Mutating a nanobody against a Chloroflexota carrier domain-containing protein

The target was a carrier domain-containing protein from Chloroflexota, with this sequence: METITKNVQNLIAEALQVTIDEIPPNLAFGGIKQWDSMGHMGILLLLEERFGVPIDADVIATLTSIPAICTYLAEQEPVFSEKTGS

The starting binder was a nanobody (VHH), numbered here sequentially along its chain: EVQLVESGGGLVRAGGSLRLSCAASLRTSTLDSYNFGWFRQDPGKEREFVAAINGLTGSTSYPDSVKGRFTISKDNARNAVYLQMNNLKPEDTAVYYCAVLRVARVGLSDVEYWGQGTQVTVSS

The two are predicted to dock like this:
């Protein structure tokens, strides 16, 4: 869990184009000016593109803080899959 | 702009071990915001998935052909991804590639960046 938190802090700093110093482990939507509606969608798009997190109304409304994102990720199975032959 | 350089390949007897290294050139990101994988390829064939690690969660995945013998890991201090290969068999002979992966929602991972490859040869 702590390892996931640090990793998510790094991802959010990348998505919002800020330094890690501005991303405390409990940061939430609106906690810095860059994490506004557009920044929120930027975070979610990066999670979807790289890690397969679906963007739907529930995710938009609930993954609004680093702890919430970390809890969500900890409950997911690995998304790496292999095709079997057809 | 991620660059991947594999090393550690070589000739080894069946039953032996090798550890492959993949040095990642990252300017503003850490290994933690990417997924990494290892693939291998025989001449004239498509690349075969060998191992993956999710940089955010630490979760790993392997096909049955290598499960229990190969282990993927990462080292943030060295910006390196590793493949530990134990109990090697002649059929493991291939060029091994490091890769950065995107994880598609409920689907296949796509490779975003490839390394140059390192040869592994397992003699009987």
């Amino acid at each position: 869990m702590e390892t996931i938190t640090k990793n998510v802090q790094n991802l959010i700093a990348e998505a919002l184009q800020v330094t890690i110093d501005e991303i405390p482990p409990n940061l939430a939507f609106g906690g810095i000016k860059q994490w506004d509606s557009m920044g929120h969608m930027g975070i979610l798009l990066l999670l979807e593109e790289r890690f397969g997190v679906p963007i739907d109304a529930d995710v938009i409304a609930t993954l609004t803080s680093i702890p919430a994102i970390c809890t969500y990720l900890a409950e997911q199975e690995p998304v790496f899959s292999e095709k079997t032959g057809s | 702009e991620v660059q991947l350089v594999e090393s550690g390949g070589g000739l080894v007897r069946a039953g032996g071990s090798l550890r492959l290294s993949c040095a990642a050139s990252l300017r503003t990101s850490t290994l933690d915001s990417y997924n990494f994988g290892w693939f291998r390829q025989d001449p004239g064939k498509e690349r075969e998935f060998v191992a993956a690690i999710n940089g955010l969660t630490g979760s790993t995945s392997y096909p049955d052909s290598v499960k229990g013998r190969f282990t993927i890991s990462k080292d943030n201090a060295r910006n390196a991804v590793y493949l530990q290969m134990n109990n090697l068999k002649p059929e493991d002979t291939a060029v091994y590639y490091c890769a950065v992966l995107r994880v598609a929602r409920v689907g296949l991972s796509d490779v975003e960046y490839w390394g140059q490859g390192t040869q592994v040869t397992v003699s009987s």

Effects on binding were judged from computed structures, and neither structures nor outcomes were measured experimentally.

Round 1. The binder mutations Tyr34 to Ile in CDR1 and Gly107 to Gln in CDR3 were together predicted to be deleterious. One exchanged an aromatic ring for a branched aliphatic group, and the other put a polar side chain at a flexible loop position. Neither the starting design nor the variant could be placed reliably on the target, so no contacts explained the result. The starting design remained the current lead.

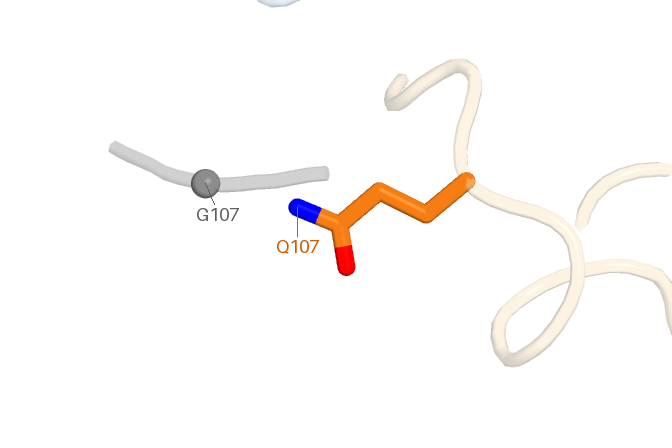
Binder mutation Gly107 to Gln is shown with the old binder laid onto the new pose, the old residue in gray and the new one in orange, while target residues, blue in these close-ups, are here too distant to be drawn. In every panel, a dashed line is a polar contact in that particular model; only those that persist from model to model count as bonds in the text.

Round 2. Changing Arg102 to Glu in the binder's CDR3 gave a variant that scored below the current lead. The mutation reversed a positive charge, but without a dependable model of either complex, the decline could not be traced to a particular interaction.

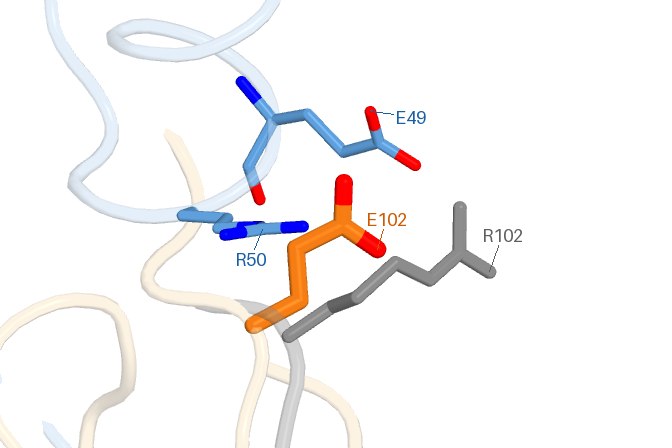
Binder mutation Arg102 to Glu is shown with target residues Glu49 and Arg50.

Round 3. Ile53 to Thr in CDR2, paired with Arg105 to His in CDR3, was predicted to impair binding. The binder became more polar at the first position and lost most of its positive charge at the second. Its placement on the target stayed uncertain, leaving the cause unknown, and both mutations were dropped.

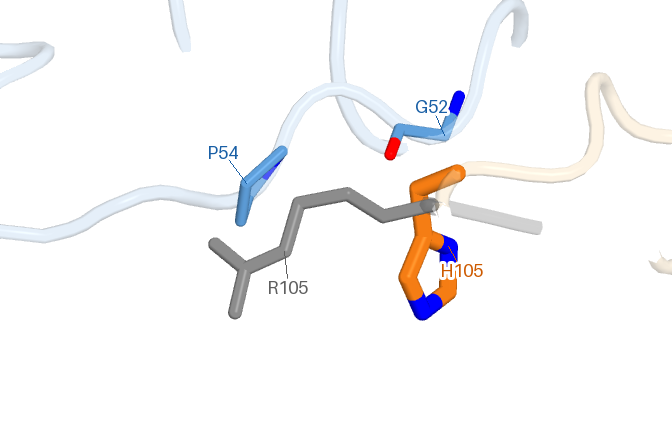
Binder mutation Arg105 to His appears with target Gly52 and Pro54, with the old binder laid onto the new pose.

Round 4. The single mutation Gly55 to Asn in the binder's CDR2 was expected to hurt. Glycine allows backbone angles that are harder for other residues to adopt, so the loop may have been affected, although there was no trustworthy pose against which to check that idea. Gly55 was retained.

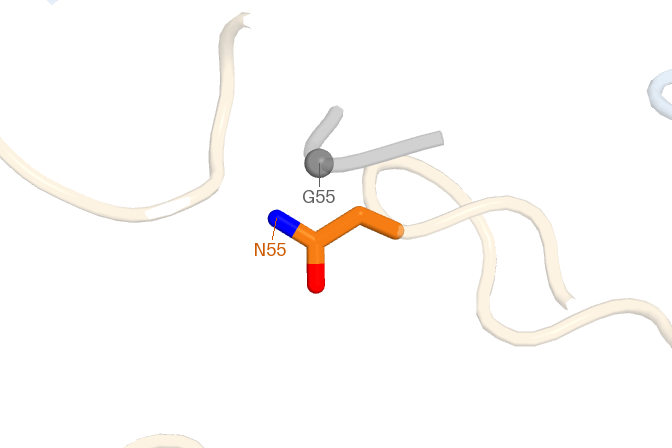
Binder mutation Gly55 to Asn is shown with no target residue near enough to be drawn.

Round 5. With Leu108 to Arg in CDR3, the binder underperformed the current lead in silico. A hydrophobic side chain had become a long, charged one, and the complex was still too poorly defined to show why that mattered. The starting design stayed in place.

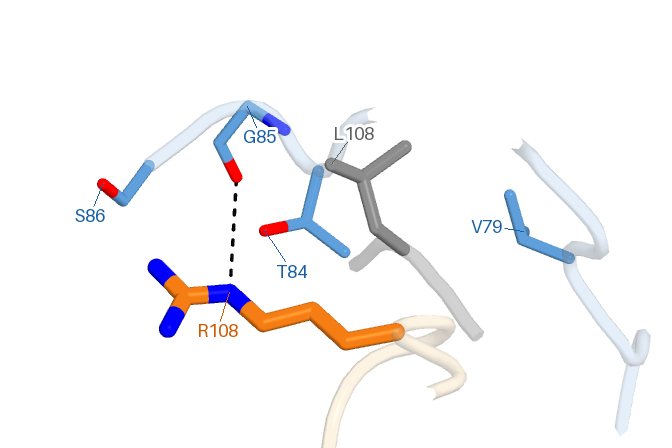
Binder mutation Leu108 to Arg is drawn with target Val79, Thr84, Gly85 and Ser86, with the old binder superimposed on the new pose.

Round 6. Asp32 to Ser in CDR1 and Leu108 to Met in CDR3 were together predicted to improve binding greatly. The binder now took up a well-defined pose. Its Ser32 lay against target Asn7 and hydrogen-bonded to Asn7 and Asn10, about a helical turn apart, whereas its Met108 only grazed target Lys83. A small, neutral hydroxyl suits these amides, and removing a negative charge may have eased the approach to a helix that also carries target Glu14. The contacts thus suggested a larger role for Ser32, but neither mutation was tested alone. Both were carried forward in the new lead.

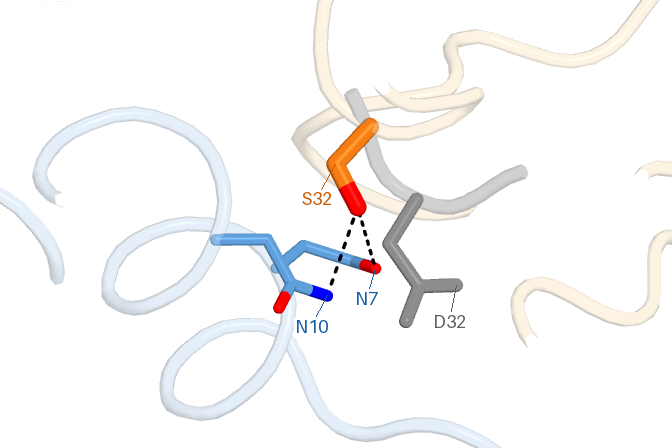
Binder mutation Asp32 to Ser is shown with target Asn7 and Asn10.

Round 7. A variant combining Tyr34 to Ile in CDR1 with Arg102 to Gln in CDR3 scored far below the current lead. In the lead, binder Tyr34 rested against target Arg50, while binder Arg102 made only glancing contact with target Glu49 and Arg50. The variant had no reliable pose. An aromatic ring offers arginine a flat surface that isoleucine cannot, which was a plausible cause, though the change at position 102 could also have contributed.

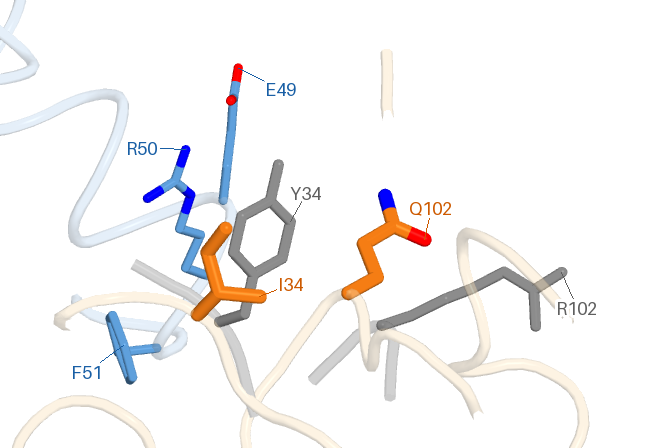
Binder mutations Tyr34 to Ile and Arg102 to Gln appear with target Glu49, Arg50 and Phe51.

Round 8. Ser33 to Phe, Ala52 to Val and Ala104 to Met, one in each CDR, were jointly predicted to be strongly deleterious. Binder Ser33 had hydrogen-bonded to target Glu14 and, through its backbone, to target Arg50, and both alanines had sat against target Phe80. With all these side chains enlarged, the binder could no longer be placed with confidence. Crowding and loss of the serine hydroxyl were reasonable explanations, but their effects could not be separated.

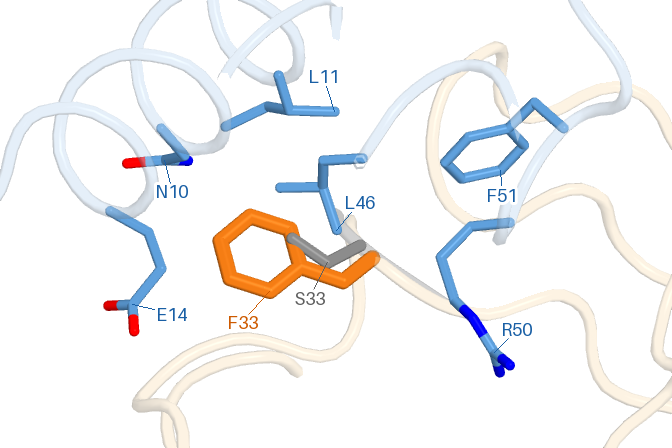
Binder mutation Ser33 to Phe is shown among target Asn10, Leu11, Glu14, Leu46, Arg50 and Phe51.

Round 9. The CDR1 mutations Thr30 to Ser and Ser33 to Ala were expected to hurt binding. Binder residue 30 still touched target Asn10 but lost its backbone hydrogen bond to target Glu14. Binder Ala33 kept the backbone bond to target Arg50 but had no hydroxyl to offer Glu14. Elsewhere, binder Gly55 lost its backbone bond to target Asn7, and binder Ser59 gained a bond to the backbone of target Pro78. The pattern suggested that hydrogen bonding to the Glu14 carboxylate was worth preserving, and the lead was unchanged.

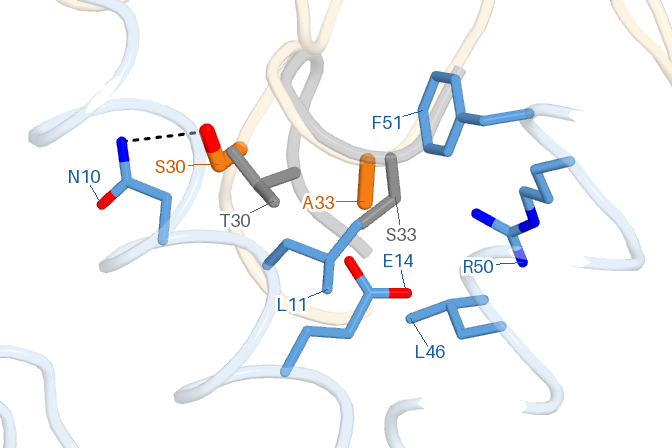
Binder mutations Ser33 to Ala and Thr30 to Ser are drawn with target residues including Asn10, Glu14 and Arg50.

Round 10. Ser33 to Gly in CDR1, with Val103 to Ile and Val106 to Arg in CDR3, underperformed in silico. The pose shifted. Binder Val103 had only brushed target Glu49 and Arg50, whereas Ile103 met target Phe51 and Phe80 and formed main-chain hydrogen bonds with Arg50 and Gly52. However, binder Arg106 lost the valine's contacts with target Phe80, Ser81 and Glu82, and binder Gly33 kept only the backbone bond to Arg50. Hydrogen bonds from binder Ser29 to target Glu14 and from binder Lys74 to target Asn7 also disappeared, while binder Leu101 replaced Ala104 as a partner of Phe80. The losses apparently outweighed the gains, and the variant was set aside.

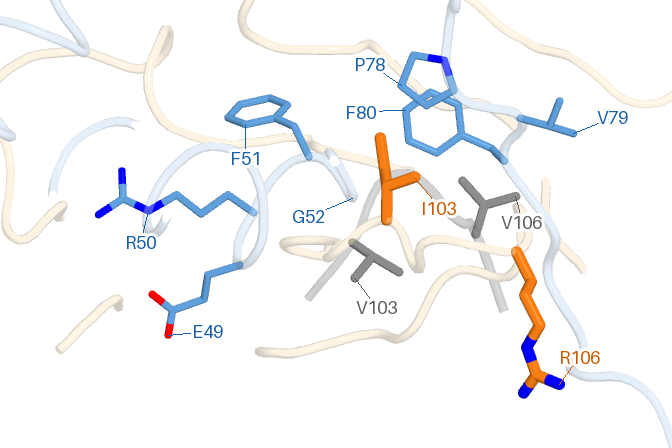
Binder mutations Val103 to Ile and Val106 to Arg appear with target Glu49 through Gly52 and Pro78 through Phe80.

Round 11. The pair Ser59 to Arg in CDR2 and Ser109 to Gly in CDR3 was predicted to be beneficial. Binder Ser59 had touched target Pro78, and the longer arginine instead donated a hydrogen bond to the backbone of target Leu73. Binder residue 109 had no persistent target contact before or after. The new bond may have accounted for the gain, although an indirect effect of glycine on CDR3 was also possible, since binder Val106 lost its main-chain bond with target Ser81 and its contact with Glu82. This variant became the current lead.

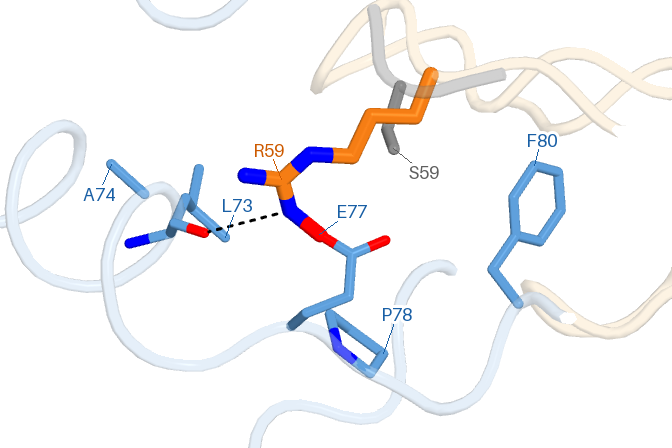
Binder mutation Ser59 to Arg is shown with target Leu73, Ala74, Glu77, Pro78 and Phe80.

Round 12. Gly55 to Glu, Leu56 to Thr and Arg59 to Asp, all in CDR2, were predicted to impair binding severely. In the lead, the backbones of binder Gly55 and Leu56 bonded to target Asn7, and the leucine nestled among target Asn7, Val8, Leu11, Phe51 and Leu73. No dependable pose survived the mutations. Threonine would probably cover that largely hydrophobic patch poorly, aspartate could not donate the arginine's bond to Leu73, and added negative charge may have been unwelcome on an acidic target. Any of these could have contributed.

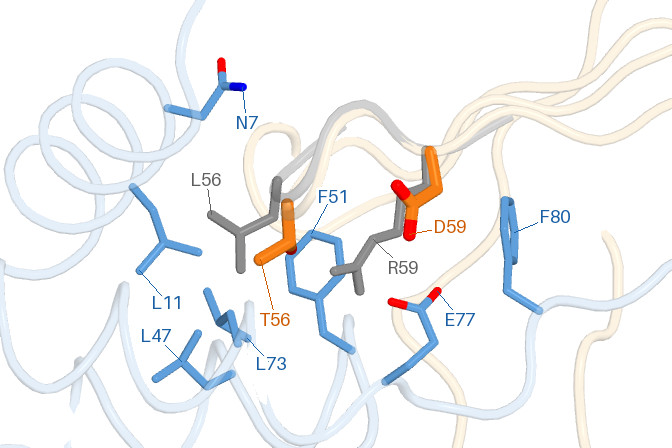
Binder mutations Leu56 to Thr and Arg59 to Asp are laid onto the earlier design's pose, with target residues including Asn7, Leu11, Phe51, Leu73 and Glu77.

Round 13. The CDR1 combination Ser29 to Phe, Ser32 to Thr and Tyr34 to Thr scored far below the current lead. Binder Ser29 had bonded to target Glu14, binder Ser32 had bonded to target Asn7 and Asn10, and binder Tyr34 had leaned on target Arg50. The variant's placement was uncertain. It lacked a hydroxyl at 29 and a ring at 34 and carried an extra methyl at 32, so the loop's fit may have been disturbed in several places at once.

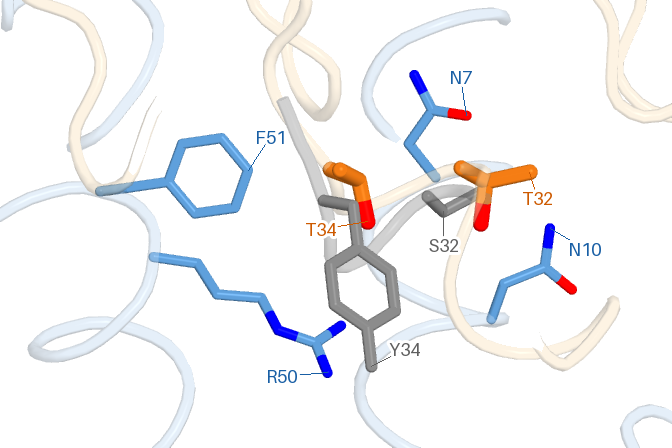
Binder mutations Ser32 to Thr and Tyr34 to Thr are drawn with target Asn7, Asn10, Arg50 and Phe51.

Round 14. Thr28 to Ala in CDR1, together with Ile53 to Leu and Arg59 to Tyr in CDR2, outperformed the current lead in silico. Binder residues 28 and 53 remained in marginal contact with target Glu14 and Phe80, respectively. Binder Tyr59 gave up the arginine's bond to target Leu73 and settled against target Pro78 and Phe80. Aromatic rings pack well with proline and phenylalanine, making this a plausible but unisolated source of the gain. In the binder's framework, Asp75 moved away from the like-charged target Glu2, and Asn76 lost a hydrogen bond to target Asn7. All three mutations were carried forward.

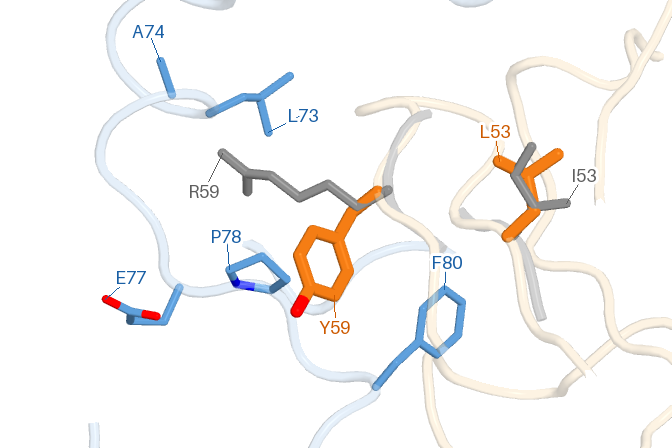
Binder mutations Arg59 to Tyr and Ile53 to Leu appear with target Leu73, Ala74, Glu77, Pro78 and Phe80.

Round 15. On its own, Ser33 to Asn in CDR1 was predicted to be strongly deleterious. In the current lead, binder Ser33 touched target Leu11, hydrogen-bonded to target Glu14, and engaged target Arg50 through both side chain and backbone. Asparagine retained only a bond to Glu14, and nearby binder Thr30 lost its contacts with target Asn10 and Glu14. This single mutation indicated that polarity alone was insufficient here, probably because the larger amide did not fit the space occupied by serine.

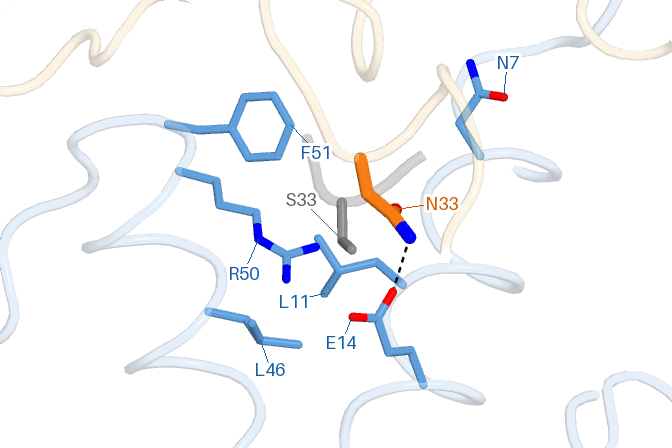
Binder mutation Ser33 to Asn is shown among target Asn7, Leu11, Glu14, Leu46, Arg50 and Phe51.

Round 16. Asn54 to Asp in CDR2 and Arg102 to His in CDR3 were expected to hurt considerably. Binder Asp54 still lay against target Phe51 and Phe80, while binder His102 lost the arginine's faint contact with target Glu49 and Arg50. Binder Thr30 again disengaged from target Asn10 and Glu14, although binder Phe49 reached target Glu82 and binder Asn76 regained its bond to target Asn7. Placing a carboxylate against nonpolar rings may have carried a desolvation cost, but the direct contacts changed too little to settle the cause. Neither mutation was kept.

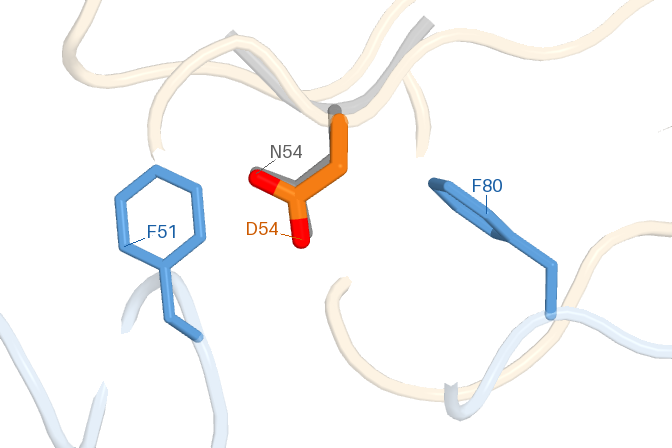
Binder mutation Asn54 to Asp is drawn with target Phe51 and Phe80.

Round 17. Leu53 to Ile in CDR2, combined with Leu101 to Lys in CDR3, scored far below the current lead. Both binder leucines had only skimmed target Phe80. In the variant, Ile53 had no lasting target contact, Lys101 lay against Phe80, and the binder adopted a different pose. Because Ile53 had been compatible with the earlier leads' pose, the new charge at 101 was the likelier cause, although it was not tested separately.

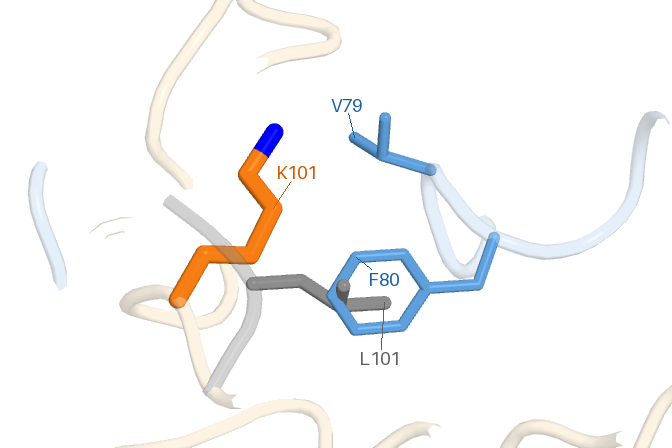
Binder mutation Leu101 to Lys appears with target Val79 and Phe80, with the old binder laid onto the new pose.

Round 18. Ser33 to Pro in CDR1, with Gly55 to Thr and Tyr59 to Asn in CDR2, was predicted to impair binding greatly. The modelled complex became unreliable. Proline lacks both the hydroxyl and the backbone NH of binder Ser33, which had engaged target Glu14 and Arg50. Threonine may have distorted the backbone where binder Gly55 bonded to target Asn7, and asparagine had no ring to offer target Pro78 and Phe80. The decline could not be assigned to any one mutation.

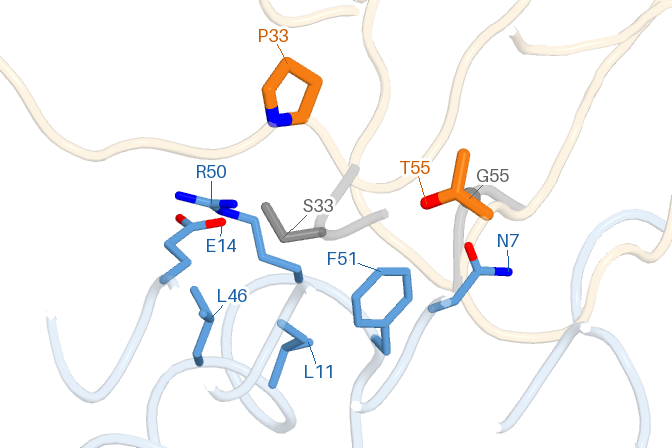
Binder mutations Ser33 to Pro and Gly55 to Thr are laid onto the earlier design's pose, with target residues including Asn7, Leu11, Glu14 and Arg50.

Round 19. The single CDR3 mutation Val103 to Pro was predicted to improve binding. Binder Val103 had no consistent target contact in the current lead, whereas proline fitted against target Arg50, Phe51 and Gly52, where a helix gives way to a loop. Binder Tyr34 also gained a hydrogen bond to Arg50. Binder Ser29 exchanged its hydrogen bond to target Glu14 for simple packing, and binder Ala104 left target Phe80. The proline ring probably supplied a complementary surface and may also have stiffened CDR3. The mutation was kept.

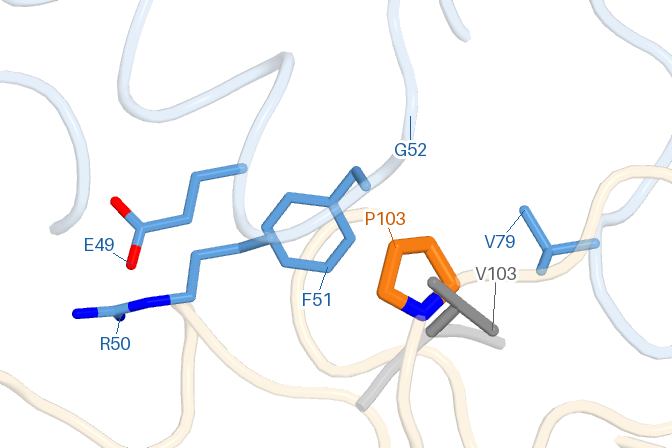
Binder mutation Val103 to Pro is shown with target Glu49, Arg50, Phe51, Gly52 and Val79.

The best design overall came from round 19. It scored far above the start, had a confidently predicted interface, and carried Thr28 to Ala, Asp32 to Ser, Ile53 to Leu, Ser59 to Tyr, Val103 to Pro, Leu108 to Met and Ser109 to Gly.

Its sequence was: EVQLVESGGGLVRAGGSLRLSCAASLRASTLSSYNFGWFRQDPGKEREFVAALNGLTGYTSYPDSVKGRFTISKDNARNAVYLQMNNLKPEDTAVYYCAVLRPARVGMGDVEYWGQGTQVTVSS

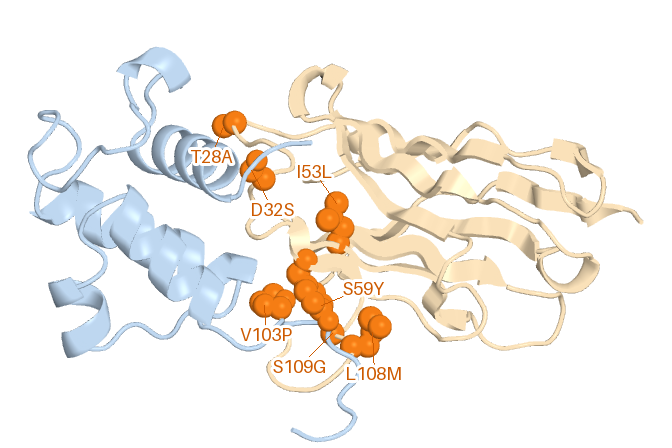
The whole final complex is shown with the target in pale blue, the binder in pale orange and the side chains that differ from the start as orange spheres.

Against this target, the predictions favored small hydroxyl-bearing side chains in CDR1, with binder Ser32 facing target Asn7 and Asn10 and binder Ser33 bridging target Glu14 and Arg50. Beside them, binder Tyr34 offered Arg50 both a ring and a hydrogen bond, and binder Asn35 bonded to its backbone. In CDR2, the favored arrangement had the Gly55 and Leu56 backbones bonded to target Asn7, with the leucine covering target Val8, Leu11, Phe51 and Leu73. Uncharged binder residues lined target Phe51, Pro78 and Phe80, notably small Ala52, neutral Asn54 and aromatic Tyr59. Binder Pro103 fitted the helix end at target Arg50 through Gly52, and framework Lys74 formed a salt bridge with target Glu2.

The predictions disfavored every variant that replaced binder Ser33, whether with a larger or a smaller residue. They also disfavored combinations that removed the binder's ring at 34, shortened Leu56, replaced Gly55, enlarged Ala52 and Ala104, added acidic residues to CDR2 or put lysine at 101. Within the modelled interface, serine at 33 and proline at 103 had the support of single mutations, while the other preferences rested mainly on contacts and grouped changes.